Designing a minibinder against a Novosphingobium GGDEF domain-containing protein

The target is a GGDEF domain-containing protein from Novosphingobium.

Target sequence: MTDALNKETFRERVIDRLDLAVPARQTFLLAILDLDDFKGINNRHGHVAGDEVLRAFAQGARKTIRREDDFGRIGGDEFAFLLPVHSAEEGVYFARSLHKRLSSVLADTSHPVTCSMGALLIHPDTPRDEPSLMHAVDQLMYAVKRAGKNAVEIGRGTTGRDRDTPVPSRLRVMEAT

Starting binder sequence: MSNNNQLSEEGYRQIDEGFAILRTMKQIALKLEEEEGIPEALKEYQQMNKDFHEFVMKLLDAQ

Predicted structure:
């Protein structure tokens, strides 16, 4: 997979960047994305077909994200993103646009699937316990899968005195397919 | 799934550029307030960021 960090390297990058974020007052969007029903592709069409979908996704993700963004493959059909953002508003936009743009990439493969995404806004004041943050984002993604898949759910980490506009929980995006 | 009924990749890149401009404006506004004592710049950034966000959300909601 072109330029995707493996799970361990991605998690190390999160730790490193969050440690630097406090003096820089940098906000991040942390996201986990899982391909819906990917096991079904492998079962029906074999692992070569599944690998084609994964490669197409990774290539599309690389073309979509910015130079400063981190992208990793943290599981067989699980991917993670760490995006520096200047505001909560930019973070909400990237969460929604990333899901829509990558959904289009997946739709254009020979074995179309959808994706479910959890995303978390991490403000400079957010506790920087990386395992807890990854777990929280995973829980948001899991909530999407239970709610019907093919969507993105955006949450906020525990915030201190953040002056950015709060992100309402009702900005969840559910797409019909 | 919708095919080609969404914003094009060029459309998304244009919106991305809008937020990149806002990032630069935020940096300038913070510096002007801190170093020159001009708080109006930060207020202008905050309003523009809010307005641009609302515009973009309406576009995404219409898809």
């Amino acid at each position: 997979m072109t330029d995707a960090l493996n799970k361990e390297t991605f998690r190390e990058r999160v730790i490193d960047r969050l440690d630097l974020a406090v003096p820089a007052r940098q906000t991040f969007l942390l996201a986990i994305l899982d391909l819906d029903d990917f096991k079904g592709i492998n079962n029906r069409h074999g692992h070569v077909a599944g690998d084609e979908v994964l490669r197409a996704f990774a290539q599309g993700a690389r073309k979509t994200i910015r130079r400063e963004d981190d992208f990793g493959r943290i599981g067989g059909d699980e991917f993670a993103f760490l995006l520096p953002v200047h505001s909560a508003e930019e973070g909400v936009y990237f969460a929604r646009s990333l899901h829509k743009r990558l959904s289009s990439v997946l739709a254009d493969t020979s074995h179309p699937v959808t994706c479910s995404m959890g995303a978390l806004l991490i403000h400079p004041d957010t506790p920087r316990d990386e395992p807890s943050l990854m777990h929280a984002v995973d829980q948001l993604m899991y909530a999407v899968k239970r709610a019907g898949k093919n969507a993105v759910e955006i949450g906020r980490g525990t915030t201190g005195r953040d002056r950015d506009t709060p992100v309402p929980s009702r900005l969840r995006v559910m797409e019909a397919t | 799934m919708s095919n080609n009924n969404q914003l094009s990749e060029e459309g998304y890149r244009q919106i991305d550029e809008g937020f990149a401009i806002l990032r630069t404006m935020k940096q300038i506004a913070l510096k002007l307030e801190e170093e020159e004592g001009i708080p109006e710049a930060l207020k202008e950034y905050q309003q523009m960021n809010k307005d641009f966000h609302e515009f973009v959300m309406k576009l995404l909601d219409a898809q």

Every structure and binding outcome here is a computed prediction, and nothing has been measured.

1. D16, in the binder's first helix, packs against and hydrogen-bonds to target Y93 and forms a salt bridge with target R101. If the D16Y design were built, would it be expected to bind better than the starting design? Result: Probably not; it is predicted to fall far short. The tyrosine touches target Y93 and F94 and hydrogen-bonds to R101, but the salt bridge is gone and the binder shifts. A bulky, neutral ring seems a poor substitute for a compact acid beside an arginine.

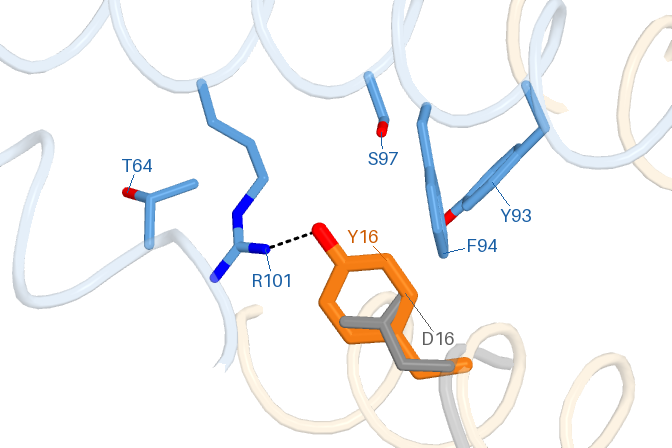
D16Y is shown with the old side chain in gray, the new one in orange, and target residues including Y93, F94 and R101 in blue. Only one of the repeated predictions is pictured each time, with dashes for its possible hydrogen bonds; the discussion ignores those that don't recur across predictions.

2. Binder Y12, in the first helix, rests against target Y93, S97 and R101, and its backbone hydrogen-bonds to Y93. Binder N49, in the second helix, hydrogen-bonds to target E89. What is the predicted effect of Y12E with N49H on binding? Result: Strongly negative. The binder can no longer be placed reliably on the target. Losing the ring at position 12 is a plausible cause, though either mutation could be responsible.

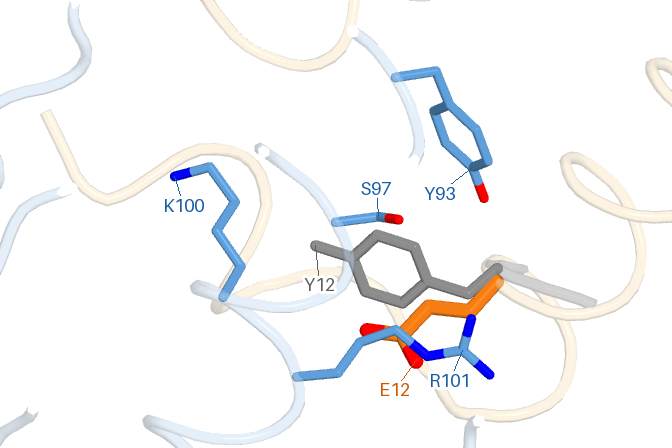
Y12E is overlaid on the earlier design's pose, beside target Y93, S97, K100 and R101.

3. Binder F19, in the first helix, lies against target E90 and Y93, with a hydrogen bond from its backbone to target H86. If we make F19L, do we lose predicted affinity? Result: No, it stays about the same, and the starting design is retained. In a shifted pose, leucine still meets target E90 and Y93 and adds F94, although the bond to H86 is lost. A sizeable hydrophobic side chain apparently serves here even without a ring.

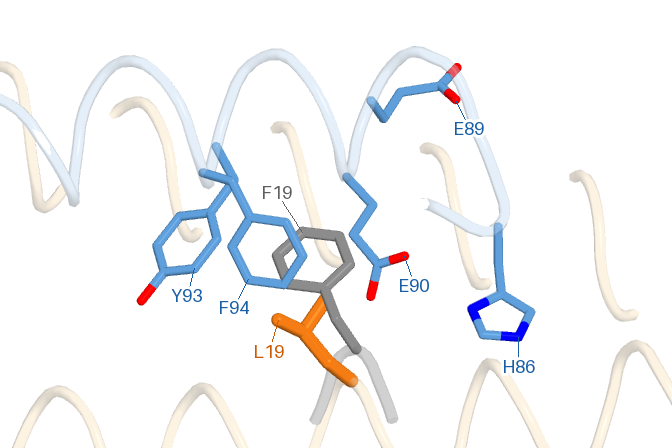
F19L is shown with target H86, E89, E90, Y93 and F94.

4. The binder's Y12 and F19 both press against target Y93. Does combining Y12I and F19I undermine what the starting design does well in the model? Result: Yes, severely. No dependable binding arrangement emerges. Isoleucine is hydrophobic, but it branches close to the backbone and may fail to cover the surface that the rings reach. The harm cannot be assigned to one position.

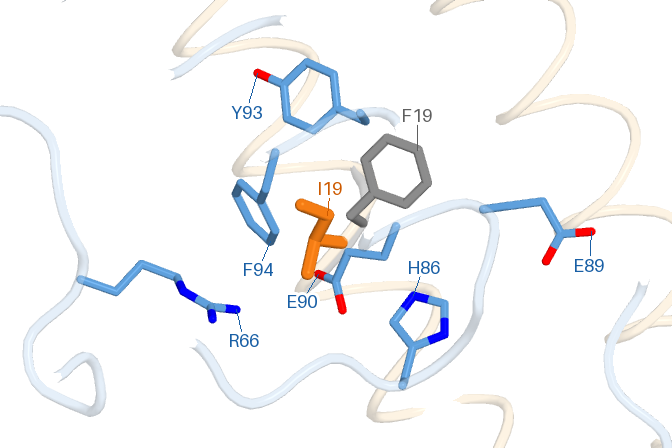
F19I is overlaid on the earlier design's pose, near target H86, E90, Y93 and F94.

5. In the binder's opening loop, M1 has no lasting contact with the target and Q6 only grazes target K100. Would a design carrying M1L and Q6K be expected to beat the starting design? Result: Probably not; they come out about even, and the mutations are left behind. Neither new residue holds on to the target, which likely explains the tie, although binder Q63 now meets target K100.

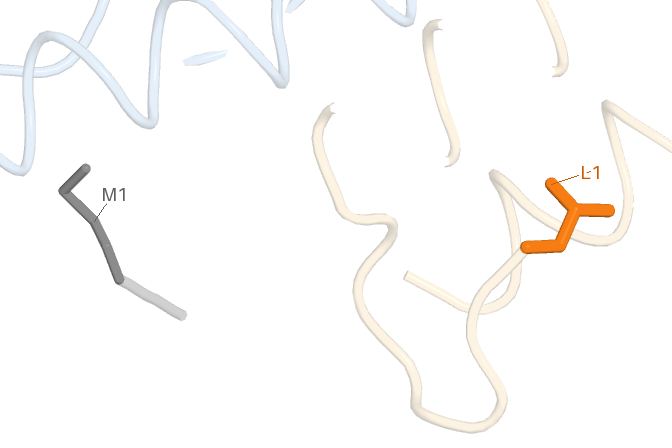
M1L is shown with the old binder overlaid on the new pose and no target residue near enough to draw.

6. Near the end of the binder's second helix, L60 leans on target R96 and D61 forms a salt bridge with it. What do L60Y and D61N together do to predicted binding? Result: The effect is strongly negative, and the binder's placement becomes uncertain. Asparagine cannot supply the charge for a salt bridge, and tyrosine may crowd the arginine, so either change could account for the loss.

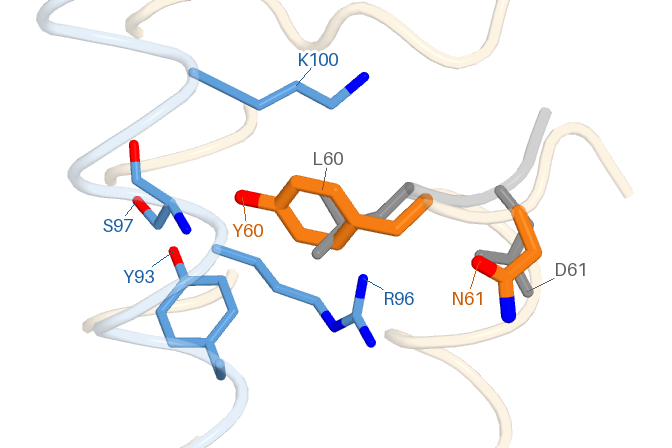
L60Y and D61N are shown with target Y93, R96, S97 and K100.

7. Binder F19 covers part of the target helix at E90 and Y93. If we make F19S, does predicted affinity drop? Result: Yes, it falls steeply, and the model finds no convincing way to seat the binder. Since leucine is tolerated here and small, polar serine is not, the position appears to need hydrophobic bulk.

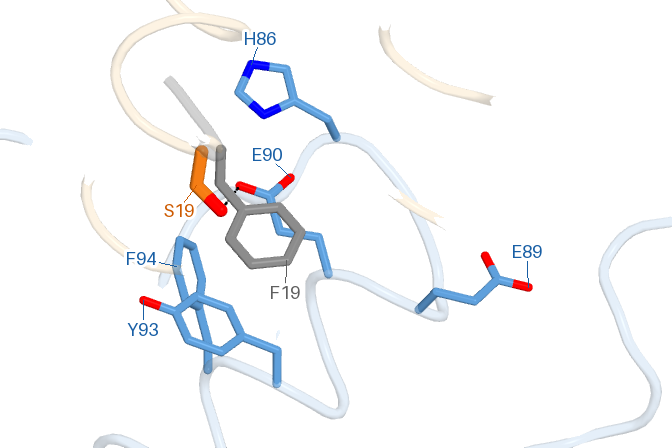
F19S is shown with target H86, E89, E90, Y93 and F94.

8. Binder Y12 contacts target Y93, S97 and R101, while K50, in the binder's second helix, has no stable partner on the target. Do Y12F and K50R undermine the starting design's predicted binding? Result: No, they build on it, and both are carried forward in the best design so far. F12 keeps the tyrosine's contacts and adds target K100, which binder Q63 now also touches. R50 just brushes target E89. Removing the hydroxyl may let the ring settle against the hydrocarbon stems of lysine and arginine, but neither mutation is tested alone.

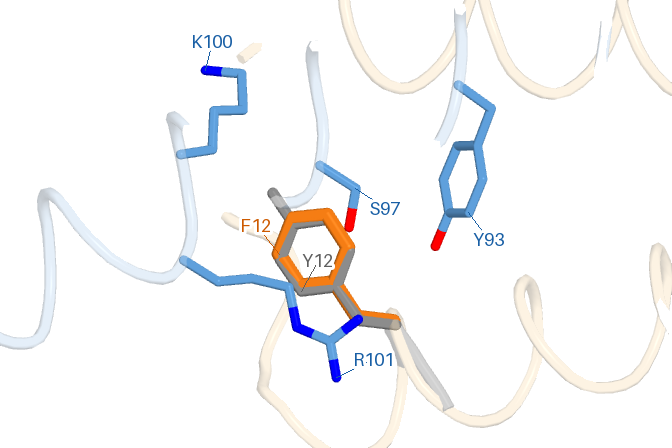
Y12F is shown with target Y93, S97, K100 and R101.

9. Binder H53, in the second helix, sits against target E89 and V92 and hydrogen-bonds to the backbone of E89. Assuming the H53F design were built, would it be predicted to outdo the best design so far? Result: Most likely, yes, and H53F joins Y12F and K50R in the designs that follow. Phenylalanine gives up the hydrogen bond but keeps the packing and reaches P166 and V167 in a target loop. Binder R50 also settles against target P166. The broader hydrophobic contact probably outweighs the lost bond.

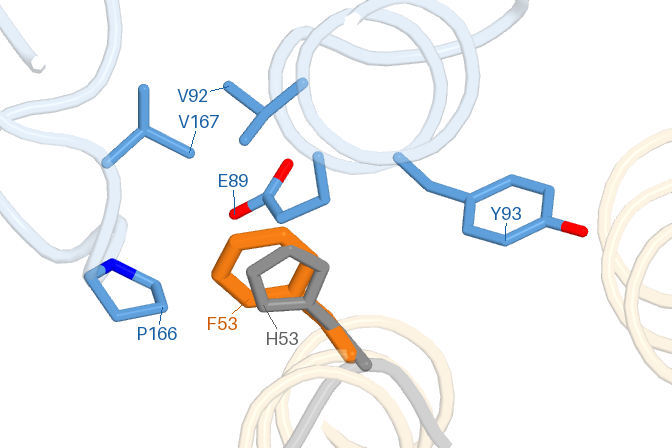
H53F is shown with target E89, V92, Y93, P166 and V167.

10. Binder F12 now spans target Y93, S97, K100 and R101. What is the predicted effect of F12T on binding? Result: Strongly negative. Threonine preserves the hydrogen bond from its backbone to target Y93 but none of the packing, and binder E9 loses its salt bridge with target R101. This single mutation suggests that the position's value lies mainly in its large side chain.

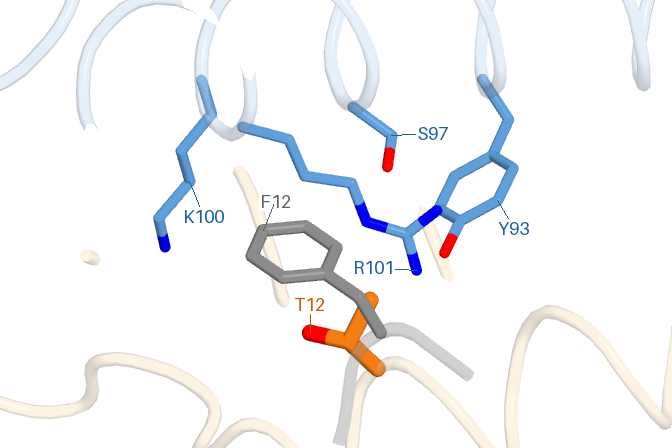
F12T is shown with target Y93, S97, K100 and R101.

11. Binder R23, in the first helix, touches target H86 and lies close to another positive charge, target R66. Does making R23K cost us predicted affinity? Result: No, it holds roughly level, and the best design so far keeps its arginine. Lysine still touches target H86, and the close approach to R66 disappears. Relieving that repulsion brings no clear gain, so it may be a minor burden.

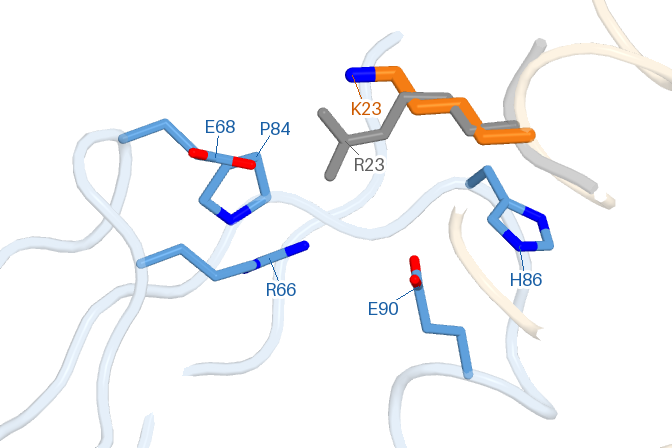
R23K is shown with target R66, E68, P84, H86 and E90.

12. In the binder's first helix, I15 rests on target Y93, while D16 hydrogen-bonds to that tyrosine and pairs with target R101. Do I15V and D16S weaken the modelled binding of the best design so far? Result: Yes, they weaken it. Valine still reaches target Y93, but serine only skims F94 and makes neither of the aspartate's bonds. Binder F12 also loses its hold on target Y93. The missing acid is a likely cause, in line with D16Y, though the smaller valine may contribute.

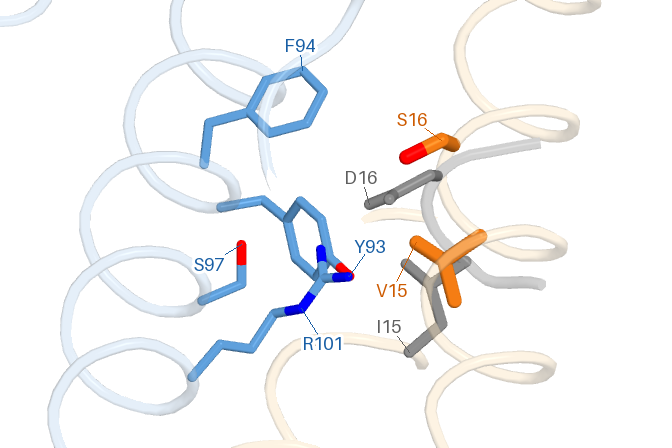
D16S and I15V are shown with target Y93, F94, S97 and R101.

13. The binder's F12 and F19 flank target Y93, with F12 also against target K100 and R101 and F19 against target E90. Would a design with F12E and F19K be expected to beat the best design so far? Result: Probably not; it is predicted to fall far behind, with no trustworthy bound structure. Each new charge is opposite to one nearby on the target, but that apparently cannot make up for stripping away both hydrophobic rings.

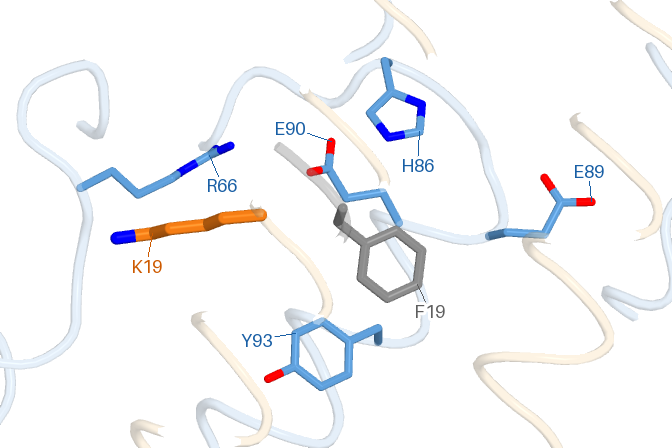
F19K is overlaid on the earlier design's pose, near target H86, E89, E90 and Y93.

14. In the binder's second helix, N49 now hydrogen-bonds to target S87 and E89, and M57 lies across target Y93 and R96. How do N49S and M57F affect predicted binding? Result: Very negatively. Serine makes no lasting contact, and phenylalanine meets target E89, V92 and Y93 while leaving R96. Binder F19, K26 and Y45 all lose hydrogen bonds to target H86, although binder R23 gains one. The shorter serine, the stiffer ring or both may unsettle the fit around that target loop.

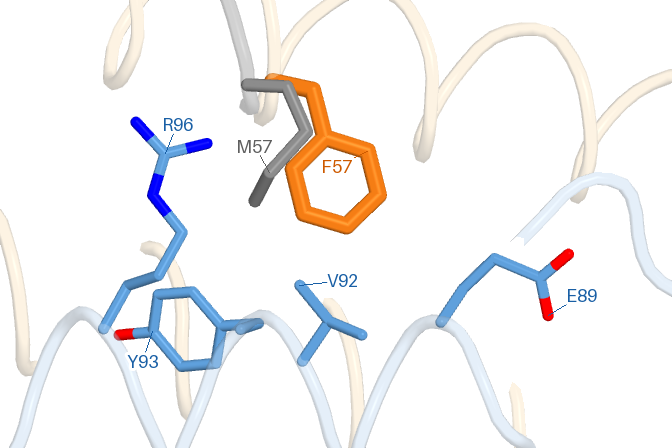
M57F is shown with target E89, V92, Y93 and R96.

15. Binder L22, in the first helix, makes only glancing contact with target H86. If we make L22Y, is predicted affinity lost? Result: No, it is about the same, and the mutation is not adopted. Tyrosine touches target H86 just as lightly, suggesting an edge position with room to spare. Binder N49 loses its bond to target E89, and binder F53 its contact with target P166, without evident cost.

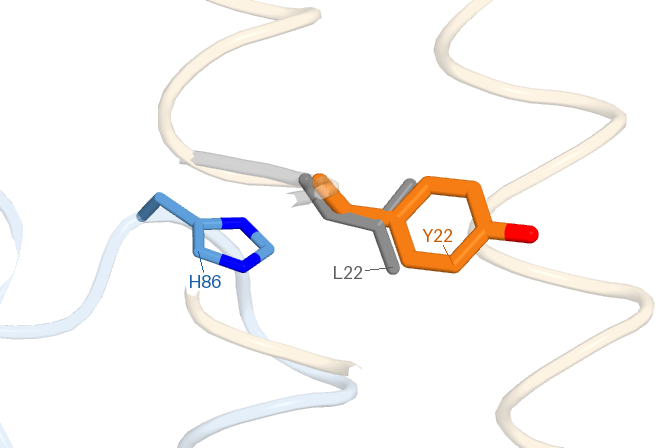
L22Y is shown with target H86.

16. Binder K26, in the first helix, hydrogen-bonds to the backbone of target H86. Does K26T undermine what the best design so far is predicted to do well? Result: Yes, by a wide margin. Threonine has no consistent contact with the target. Binder F19 also loses its bond to target H86, and binder F12 its packing against target Y93. Lysine's long reach probably helps secure this end of the interface, and threonine seems too short for the job.

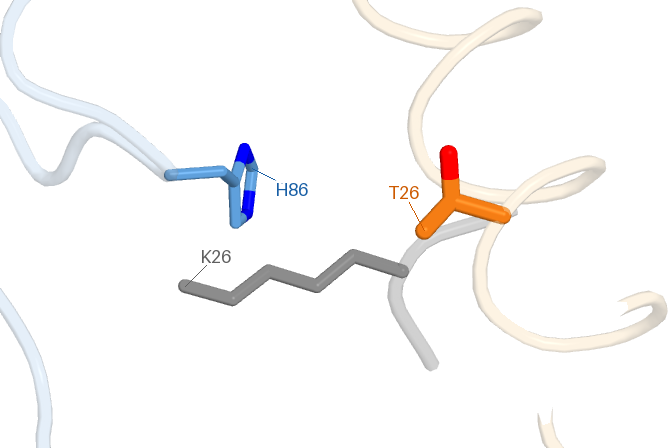
K26T is shown with target H86.

17. Binder R23 sits against target H86 and near R66, while binder N49 bonds to target S87 and E89. What is the predicted effect of R23E with N49D? Result: Strongly negative. The bound arrangement is too uncertain for its contacts to be read. Although glutamate could attract target R66, the target's E68, E89 and E90 make this region acidic and may repel one or both new side chains.

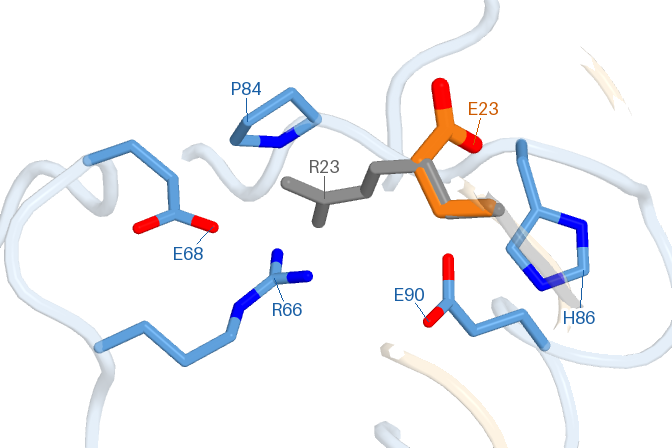
R23E is overlaid on the earlier design's pose, near target R66, E68, H86 and E90.

18. Binder F19 lies on target E90 and Y93, and both its backbone and binder K26 hydrogen-bond to target H86. If we make F19Y and K26S, do we lose predicted affinity? Result: Yes, it falls. Tyrosine packs against target H86, E90 and Y93, serine scarcely reaches H86, and both hydrogen bonds vanish. Shortening the lysine is a plausible cause, as with K26T, but the contacts do not establish why this loss is milder.

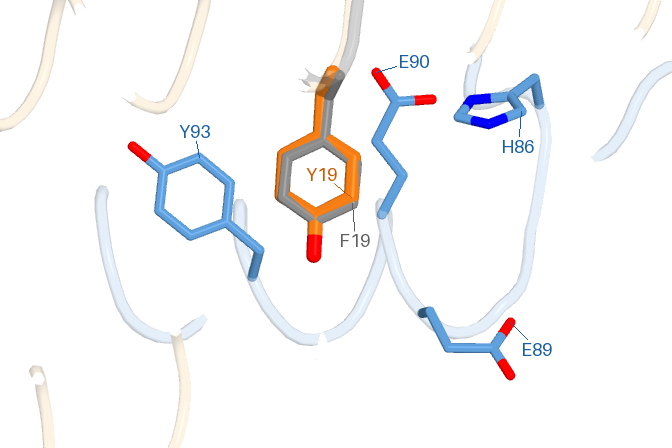
F19Y is shown with target H86, E89, E90 and Y93.

19. In the binder's second helix, E54 grazes target P166 and V56 rests on target Y93. Do E54K and V56L erode the predicted binding of the best design so far? Result: Yes, they erode it. Lysine finds no steady partner, and leucine still meets target Y93, but binder F12 loses its packing and backbone bond to that tyrosine. The larger leucine may disturb the fit around it, though the charge reversal could also matter.

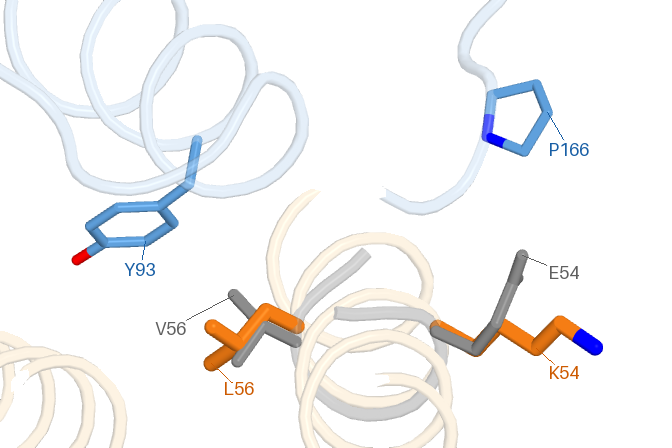
V56L and E54K are shown with target Y93 and P166.

The best design overall is design 9, which carries Y12F, K50R and H53F. It is predicted to bind far better than the starting design, and its interface is modelled with confidence.

Final binder sequence: MSNNNQLSEEGFRQIDEGFAILRTMKQIALKLEEEEGIPEALKEYQQMNRDFFEFVMKLLDAQ

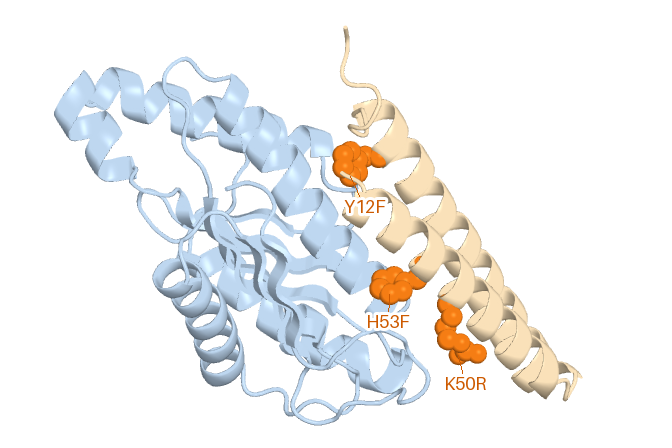
The final complex is shown with the target in pale blue, the binder in pale orange, and the side chains that differ from the start as orange spheres.

The predictions favor a binder that surrounds target Y93 with hydrophobic side chains from both helices, here F12, I15, F19, V56 and M57. Binder position 12 does best with an aromatic ring, while position 19 accepts phenylalanine or leucine. At binder position 53, phenylalanine is preferred to histidine, probably because it links target V92 to the loop at P166 and V167. Binder R50 touches that loop too, though its own contribution is unresolved.

Around this core, the predictions favor polar side chains of suitable charge and reach: an acid at binder position 16 for target R101, and a long hydrogen-bond donor at binder position 26 for the backbone of target H86. Paired mutations also support, less directly, keeping binder N49 beside target S87 and E89, and binder L60 and D61 beside target R96.

The changes tried in the binder's opening loop make little predicted difference, as do L22Y and R23K. The predictions argue against small polar or charged residues at binder positions 12 and 19, removing the acid at 16, and shortening the lysine at 26. More tentatively, they discourage extra bulk at binder positions 56, 57 and 60, and new acids facing the target's acidic region around E68, E89 and E90.